How can a small helical protein cover a surface where oily side chains lie right beside charged ones? It has to shield the former from water without leaving the latter unpartnered. That was the problem posed by our target, an RNA polymerase sigma-70 region 2 domain-containing protein from Chitinophaga.

Here is the target sequence: MQQAAVHIDDYLITERLIAGDHHAQEWVYDHYSPALYSIILQVVGDTHKAEDVLTRLFVQIFKTIRTYRDSGNTTLFGWMMRIAREMAVLEAVDTNDSDMGNEVVKADGSLIQRFSNRLPAQGRTIFHLCYYKGLPKEAVARILGIQTEEVTTQLREIMVQFRKFLGE

And here is the starting 84-residue minibinder: MDEEDFKKFFFEIFALLDIAFLFMDLLDDDDDDDDDDEEAAEDIQAIFEEVYRMFRKAMKKFGKKDYKHYEKKFRKKIKVLFFQ

Here is the predicted structure of the unmutated complex.
């Protein structure tokens, strides 16, 4: 009951997006564009670039929504974040892309970046893969060469750190 | 504080909420056997309550212009946990 309502919303909105429902498209833009813009801005570091990427992002999302269900992402937002991150990295490529991605973290105005900076190196990587790339635990485990159980254990530790961060 | 600063802060609160949903999705899965715990559920609940507290604090400080609009968006997103 508690988490089922969130998944039901994703399922219903996805069906409407696949059908090309203009009201569903507007709802998705209104509800997700602020968070997606923040993610993009953290990568590109430039408000004009972030606005351009955001516009192209929603065109891409609505064009490729059918692929969401086969993507391995548990939530619609996770899938959209992955696309947003990928497009933002591409936009940043005309400067050193590894520098641009990491340099956004040093701008200390972002709460998510301040939280991420507190994590041990492997925990930060796990958090980034899950949050920014939208990868499921099994894919993260494969990338890092560790067991899925270990990823789950570290995610629980990250959650505890997140709770402490929010309470400060 | 200008409107752009307010929008950025509101967007960060929404992003924190989505991180809370990420933990709920990844840790409330029935894919491990050391979980059976009210403790994980309590931690997740506490995270949502704290994000809500931060949202209310931000609205109090910054949200005089379009306060009801942002509150409606936030409440809709967390309606499962906060029915008020």
């Amino acid at each position: 009951m508690q988490q089922a309502a969130v998944h039901i919303d994703d399922y219903l909105i996805t069906e409407r997006l696949i059908a090309g429902d203009h009201h569903a498209q507007e709802w998705v833009y209104d509800h997700y564009s602020p968070a997606l813009y923040s993610i993009i801005l953290q990568v590109v570091g430039d408000t004009h670039k972030a606005e351009d990427v955001l516009t192209r992002l929603f065109v891409q999302i609505f064009k490729t929504i059918r692929t969401y269900r086969d993507s391995g992402n548990t939530t619609l937002f996770g899938w959209m974040m992955r696309i947003a991150r990928e497009m933002a990295v591409l936009e940043a490529v005309d400067t050193n892309d590894s520098d641009m991605g990491n340099e956004v973290v040093k701008a200390d105005g972002s709460l998510i970046q301040r939280f991420s900076n507190r994590l041990p190196a492997q925990g930060r990587t796990i958090f980034h893969l899950c949050y920014y790339k939208g990868l499921p635990k099994e894919a993260v485990a494969r990338i890092l060469g560790i067991q899925t159980e270990e990823v789950t254990t570290q995610l629980r530790e990250i959650m505890v750190q997140f709770r402490k961060f929010l309470g400060e | 504080m200008d409107e752009e600063d307010f929008k950025k802060f509101f967007f960060e609160i929404f992003a924190l909420l989505d991180i809370a949903f990420l933990f709920m999705d990844l840790l409330d899965d029935d894919d491990d056997d050391d979980d059976d715990d009210e403790e994980a559920a309590e931690d997740i609940q506490a995270i949502f309550e704290e994000v809500y507290r931060m949202f209310r604090k931000a609205m109090k400080k910054f949200g005089k212009k379009d306060y009801k609009h942002y509150e409606k968006k936030f409440r809709k997103k967390i309606k499962v946990l906060f029915f008020q």

The structures were computed, and every verdict on binding describes the quality of a predicted interface, with no experiment behind it. Each round mutated the best design so far, which I will call the reference.

Round one tried F23W and L27Y in the binder's first helix. Phe23 had rested against target Ile158, Met159 and Phe162, and Leu27 against target Leu155, Arg156 and Met159. The variant was predicted to bind far more weakly. It found no reliable placement, perhaps because the larger rings crowded the target helix.

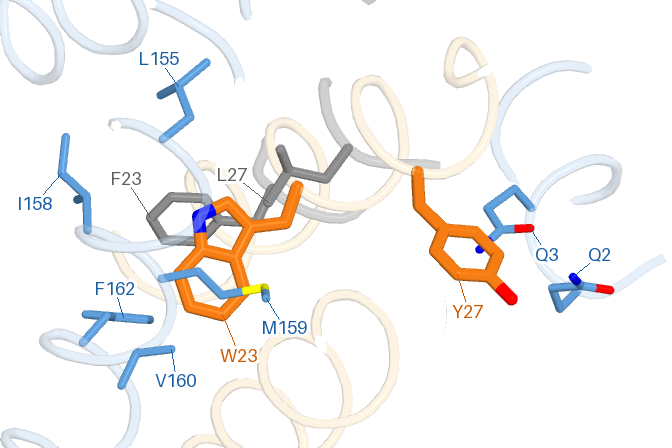
F23W and L27Y overlaid on the earlier pose near target Leu155, Met159 and Phe162, with old side chains gray, new ones orange and target residues blue. The close-ups each come from a single predicted structure, whose polar contacts are dashed; the text follows the consensus of the predictions, so the two can differ.

Round two brought D25E and K79H, in the first and third helices, where neither residue had a lasting contact. The pair was predicted to strengthen binding and became the reference. The pose shifted, Glu25 hydrogen-bonded to target Thr75, and binder Asp29 formed a salt bridge with target Lys137. Glutamate's longer reach may have helped, although His79, still without a partner, was not tested separately.

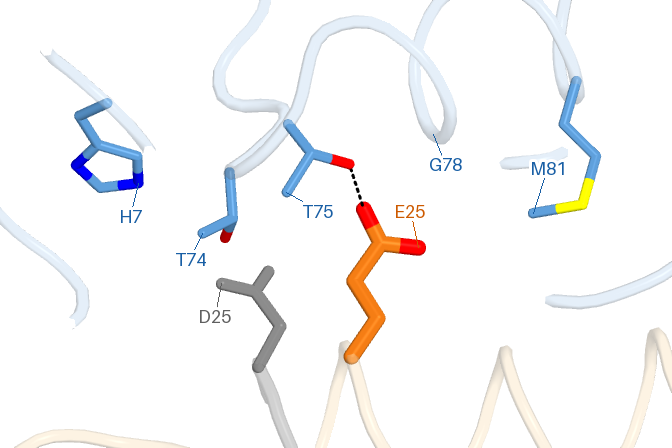
D25E beside target Thr74, Thr75 and Gly78.

Round three combined F23Y with A40G. Binder Phe23 sat in its hydrophobic patch, while Ala40 only grazed target Met159. This was expected to be a much weaker binder, and no credible pose emerged. Burying a hydroxyl is costly and glycine can loosen a helix, so either could have been responsible.

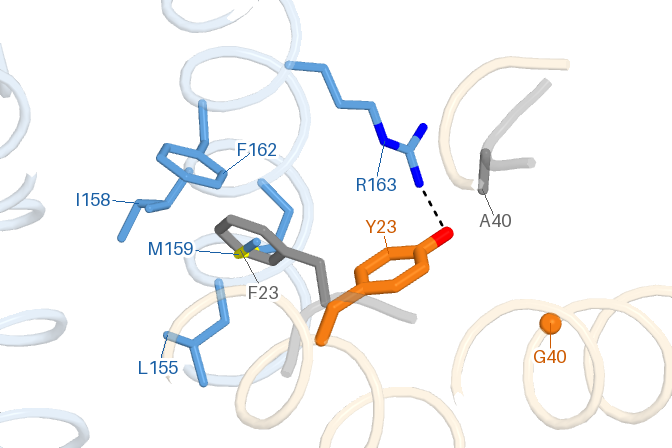
F23Y and A40G near target Ile158, Met159 and Phe162.

Next came F21Y, V80D and L81M. Binder Phe21 and Leu81 had both touched target Phe77, and Val80 target His31. Predicted binding was essentially unchanged, so the reference stayed. Tyr21 moved onto target Met81, Asp80 disengaged, and the new methionine brushed target Ala35. A backbone hydrogen bond gained between binder Asp36 and target Arg156 may have offset the losses.

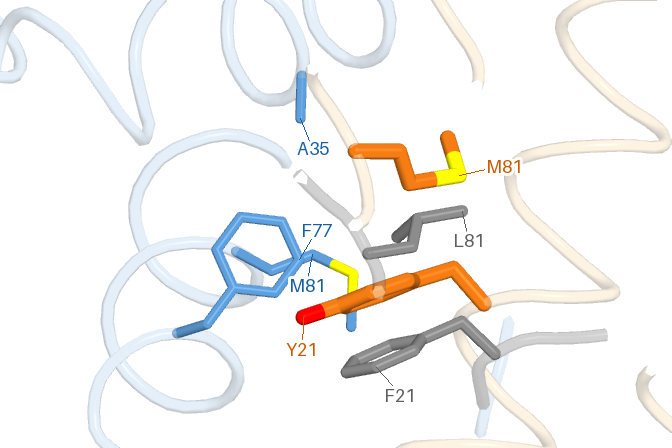
F21Y and L81M with target Ala35, Phe77 and Met81.

Round five tested F14Y and L27E. Binder Phe14 had leaned on target Ser38, and Leu27 on target Leu155, Arg156 and Met159. The mutations were predicted to diminish binding sharply. Tyr14 lost its hold, while Glu27 formed a salt bridge with Arg156 but gave up leucine's packing. An ion pair was plausibly poor payment for that nonpolar cover.

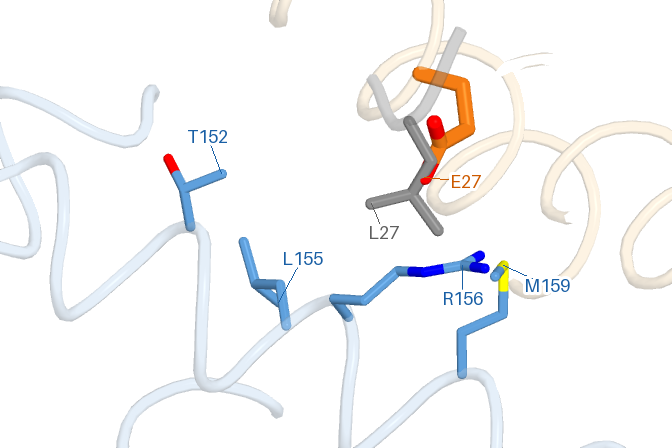
L27E facing target Leu155, Arg156 and Met159.

In round six, I19M accompanied F23I. Binder Ile19 had nestled among target Ile112, Phe127, Tyr131 and Phe162, sharing the last with binder Phe23. The design was predicted to bind more weakly. In a shifted pose, Met19 exchanged target Ile112 for Phe115, and Ile23 exchanged target Phe162 for Leu155. Losing the contact between two aromatic rings may have mattered.

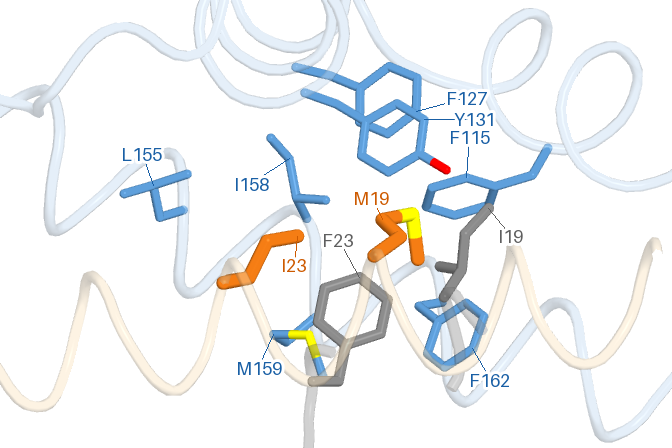
I19M and F23I among target Phe115, Phe127, Leu155 and Phe162.

Round seven made K76F in the third helix and F83H in the tail, at positions that had not steadily engaged the target. The result was expected to be a stronger binder and was carried forward. His83 remained free, but Phe76 settled against target Val6, Ile8, Trp27, His31 and Tyr32. That largely aromatic and aliphatic patch probably suited a ring better than a charged lysine.

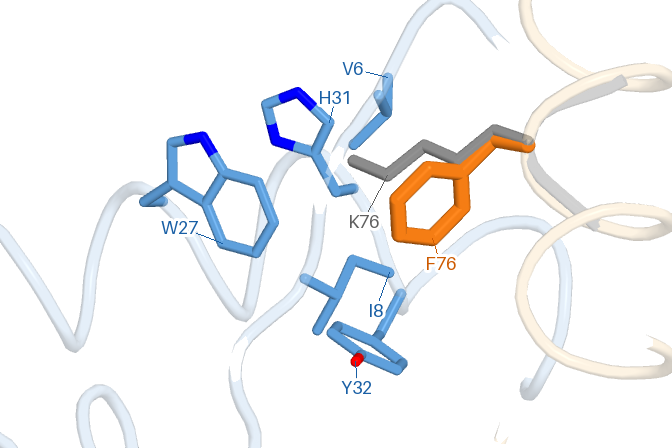
K76F near target Ile8, Trp27, His31 and Tyr32, with the old binder overlaid on the new pose.

Then came D33N and K77Y. Binder Asp33 lay unengaged in a loop, whereas Lys77 touched target Ala35 and hydrogen-bonded to its backbone. The pair was predicted to weaken binding. Asn33 stayed free, and Tyr77 bonded to the backbone of target His31 instead. Binder Phe14 lost target Pro34 and Ser38, suggesting that the new ring disturbed its neighbours.

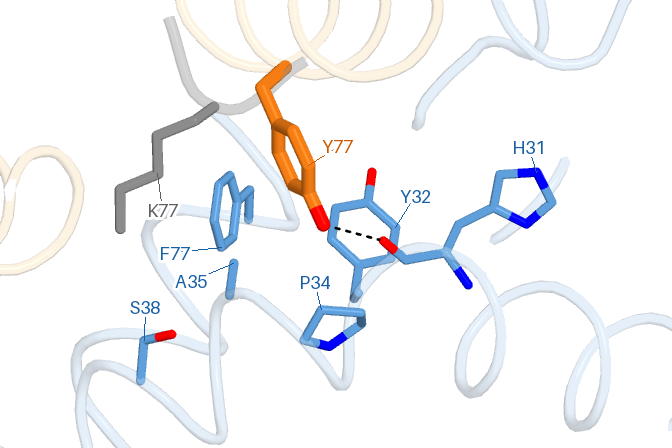
K77Y beside target His31, Tyr32, Ala35 and Phe77.

Round nine paired F14Y with I47A. Binder Phe14 had covered target Pro34, Ala35 and Ser38, and Ile47, on the second helix, target Met159, Phe162, Arg163 and Leu166. This was expected to be a weaker binder. Tyr14 kept the same partners while Ala47 retained only Phe162, so lost bulk at position 47 seemed the likelier cause.

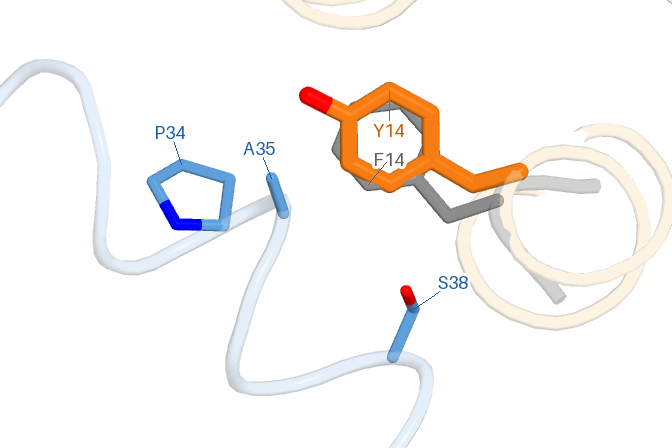
F14Y against target Pro34, Ala35 and Ser38.

Round ten introduced I78F and V80I in the third helix. Ile78 had no regular partner, and Val80 had met target Tyr32 and Phe77. The mutations were predicted to diminish binding. The pose moved and neither new residue held a contact, possibly because the space that accommodated valine did not fit isoleucine.

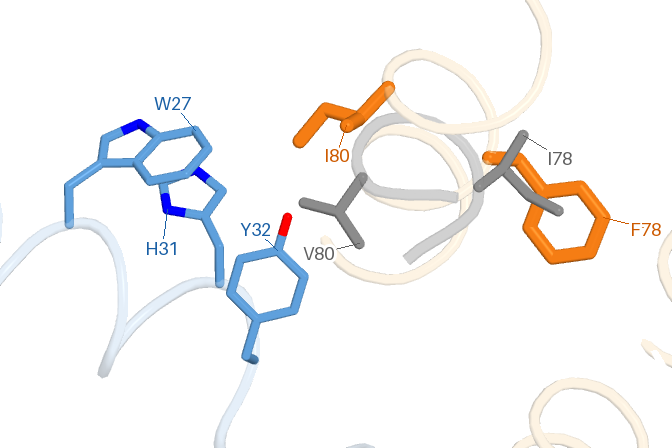
V80I and I78F near target Trp27, His31 and Tyr32, with the old binder overlaid on the new pose.

Round eleven replaced two acids, through D18W and D43I. Binder Asp18 had hydrogen-bonded to target Ser38 and touched Ile39; Asp43 had lain on target Met159 and paired with Arg163. The variant was predicted to bind far more weakly. Trp18 reached target Met81, Arg85 and Tyr131, and Ile43 packed without a salt bridge. The binder shifted and its Glu12 left target Leu111, so the new packing apparently came at the expense of the existing fit.

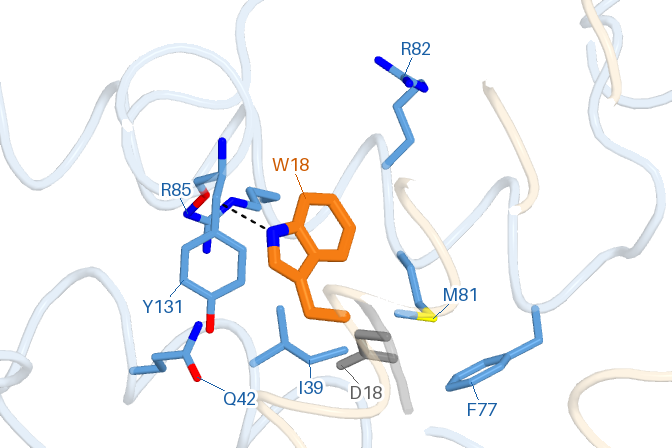
D18W among target Ile39, Met81, Arg85 and Tyr131.

Round twelve combined D36W, D43F and R75H. Binder Asp36 and Arg75 had only skimmed target Arg156 and Gln3, respectively, while Asp43 held its salt bridge. Together they were predicted to weaken binding. Both new second-helix rings reached target Met159, and His75 found no partner. Again, losing the charge opposite target Arg163 may have contributed.

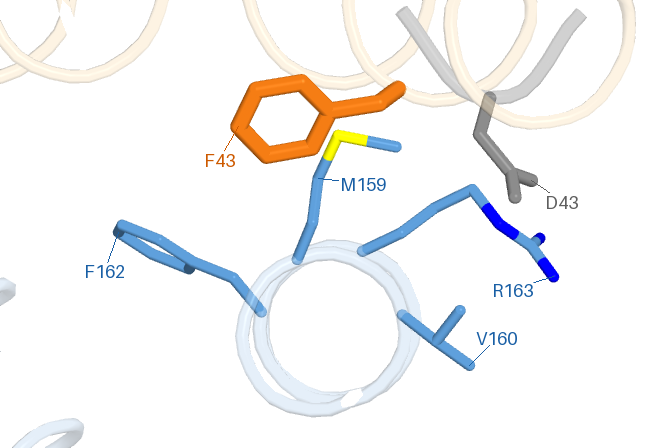
D43F beside target Met159, Phe162 and Arg163.

Round thirteen tried F74W and K77Q. Binder Phe74 had been unengaged, and Lys77 bonded to the backbone of target Ala35. This was expected to be a weaker binder. Trp74 scarcely reached target Pro34, and Gln77 switched to the backbone of target His31. Tyrosine had made the same switch, hinting that lysine helped keep this region aligned.

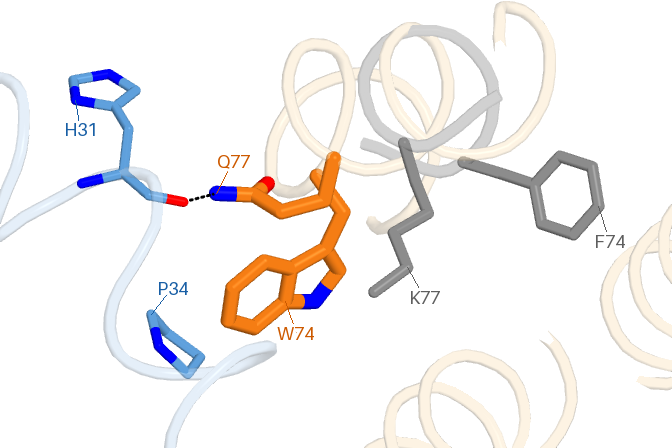
K77Q and F74W near target His31 and Pro34, with the old binder overlaid on the new pose.

Round fourteen made I19L, F21W and L26Y along the first helix. Ile19 occupied its mostly aromatic pocket, Phe21 grazed target Met81, and Leu26 touched target Cys130, Lys137 and Leu155. The design was predicted to bind more tightly and became the reference. Leu19 added target Phe115 without surrendering Ile112, and Trp21 covered target Gly78 and Met81. Tyr26 added target Pro136 and a hydrogen bond to the Leu135 backbone. Each plausibly extended an existing fit, though none could be credited alone.

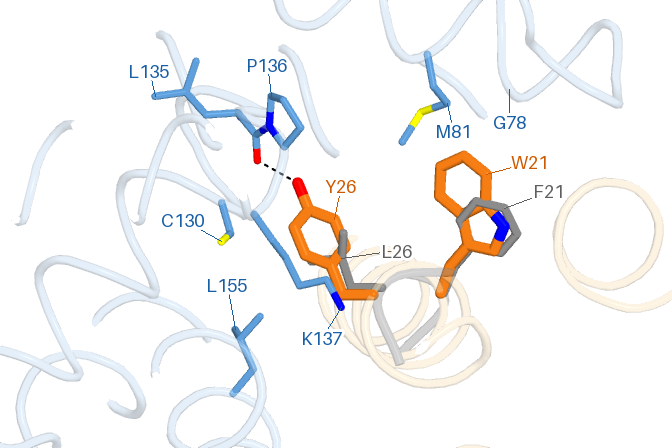
L26Y and F21W with target Gly78, Met81, Leu135, Pro136 and Lys137.

Round fifteen tested F11T and A46E. Binder Phe11 had rested on target Pro34 and Tyr37, and Ala46 just reached target Arg163. The variant was predicted to bind about as tightly and was not kept. Thr11 touched target Tyr37 and Ser38, and Glu46 formed a salt bridge with Arg163. Binder Ile47 lost target Met159, perhaps cancelling any gain.

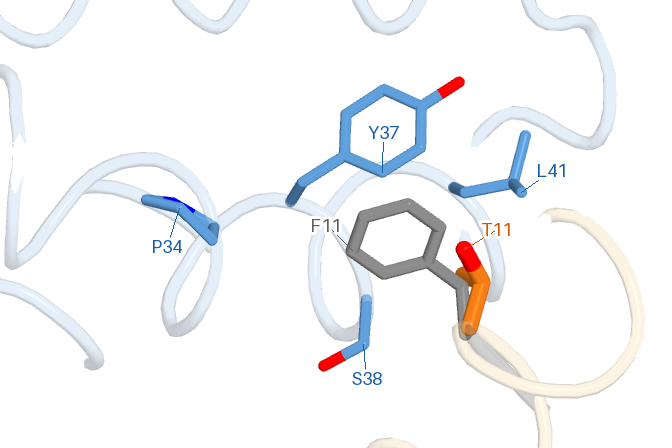
F11T near target Pro34, Tyr37 and Ser38.

Round sixteen brought I44L and M54H to the second helix. Ile44 had lightly touched target Met159, and Met54 target Leu111 and Leu166. Expected binding stayed level, and the reference stood. Leu44 and His54 sat more firmly on Met159 and Leu166, respectively, but binder Trp21 lost target Gly78, which suggested an even trade.

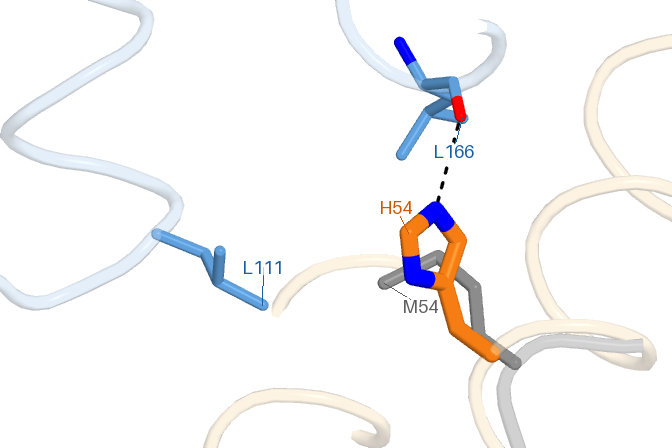
M54H beside target Leu111 and Leu166.

The best design was therefore that of round fourteen, carrying I19L, F21W, D25E, L26Y, K76F, K79H and F83H. It was predicted to bind far more tightly than the start.

Here is its sequence: MDEEDFKKFFFEIFALLDLAWLFMEYLDDDDDDDDDDEEAAEDIQAIFEEVYRMFRKAMKKFGKKDYKHYEKKFRFKIHVLFHQ

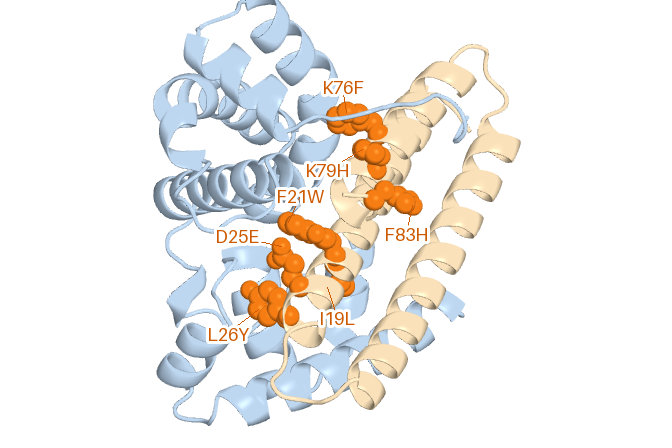
The final complex, with the target pale blue, the binder pale orange and the side chains that differ from the start as orange spheres.

So what does this target want? The predictions favored a hydrophobic face on the binder's first helix: leucines at 16, 19, 22 and 27 and phenylalanine at 23, supported by Ile47 from the second helix. Around that core, they favored aromatics where a surface lay ready to receive them, with binder Trp21 on target Met81, Tyr26 along the target loop at Leu135, and Phe76 by target Trp27 and Tyr32. They also favored keeping polar partners, with binder Asp18 at target Ser38, Asp43 opposite target Arg163, and Lys77 at the target's Ala35 backbone.

The same predictions argued against replacing binder Phe23, putting a charge or a ring at 27, shrinking 47, or trading those aspartates for hydrophobic bulk. Because mutations always came in groups, each of these preferences remains an inference. Across the rounds, new contacts often brought no predicted benefit when established ones were lost in exchange.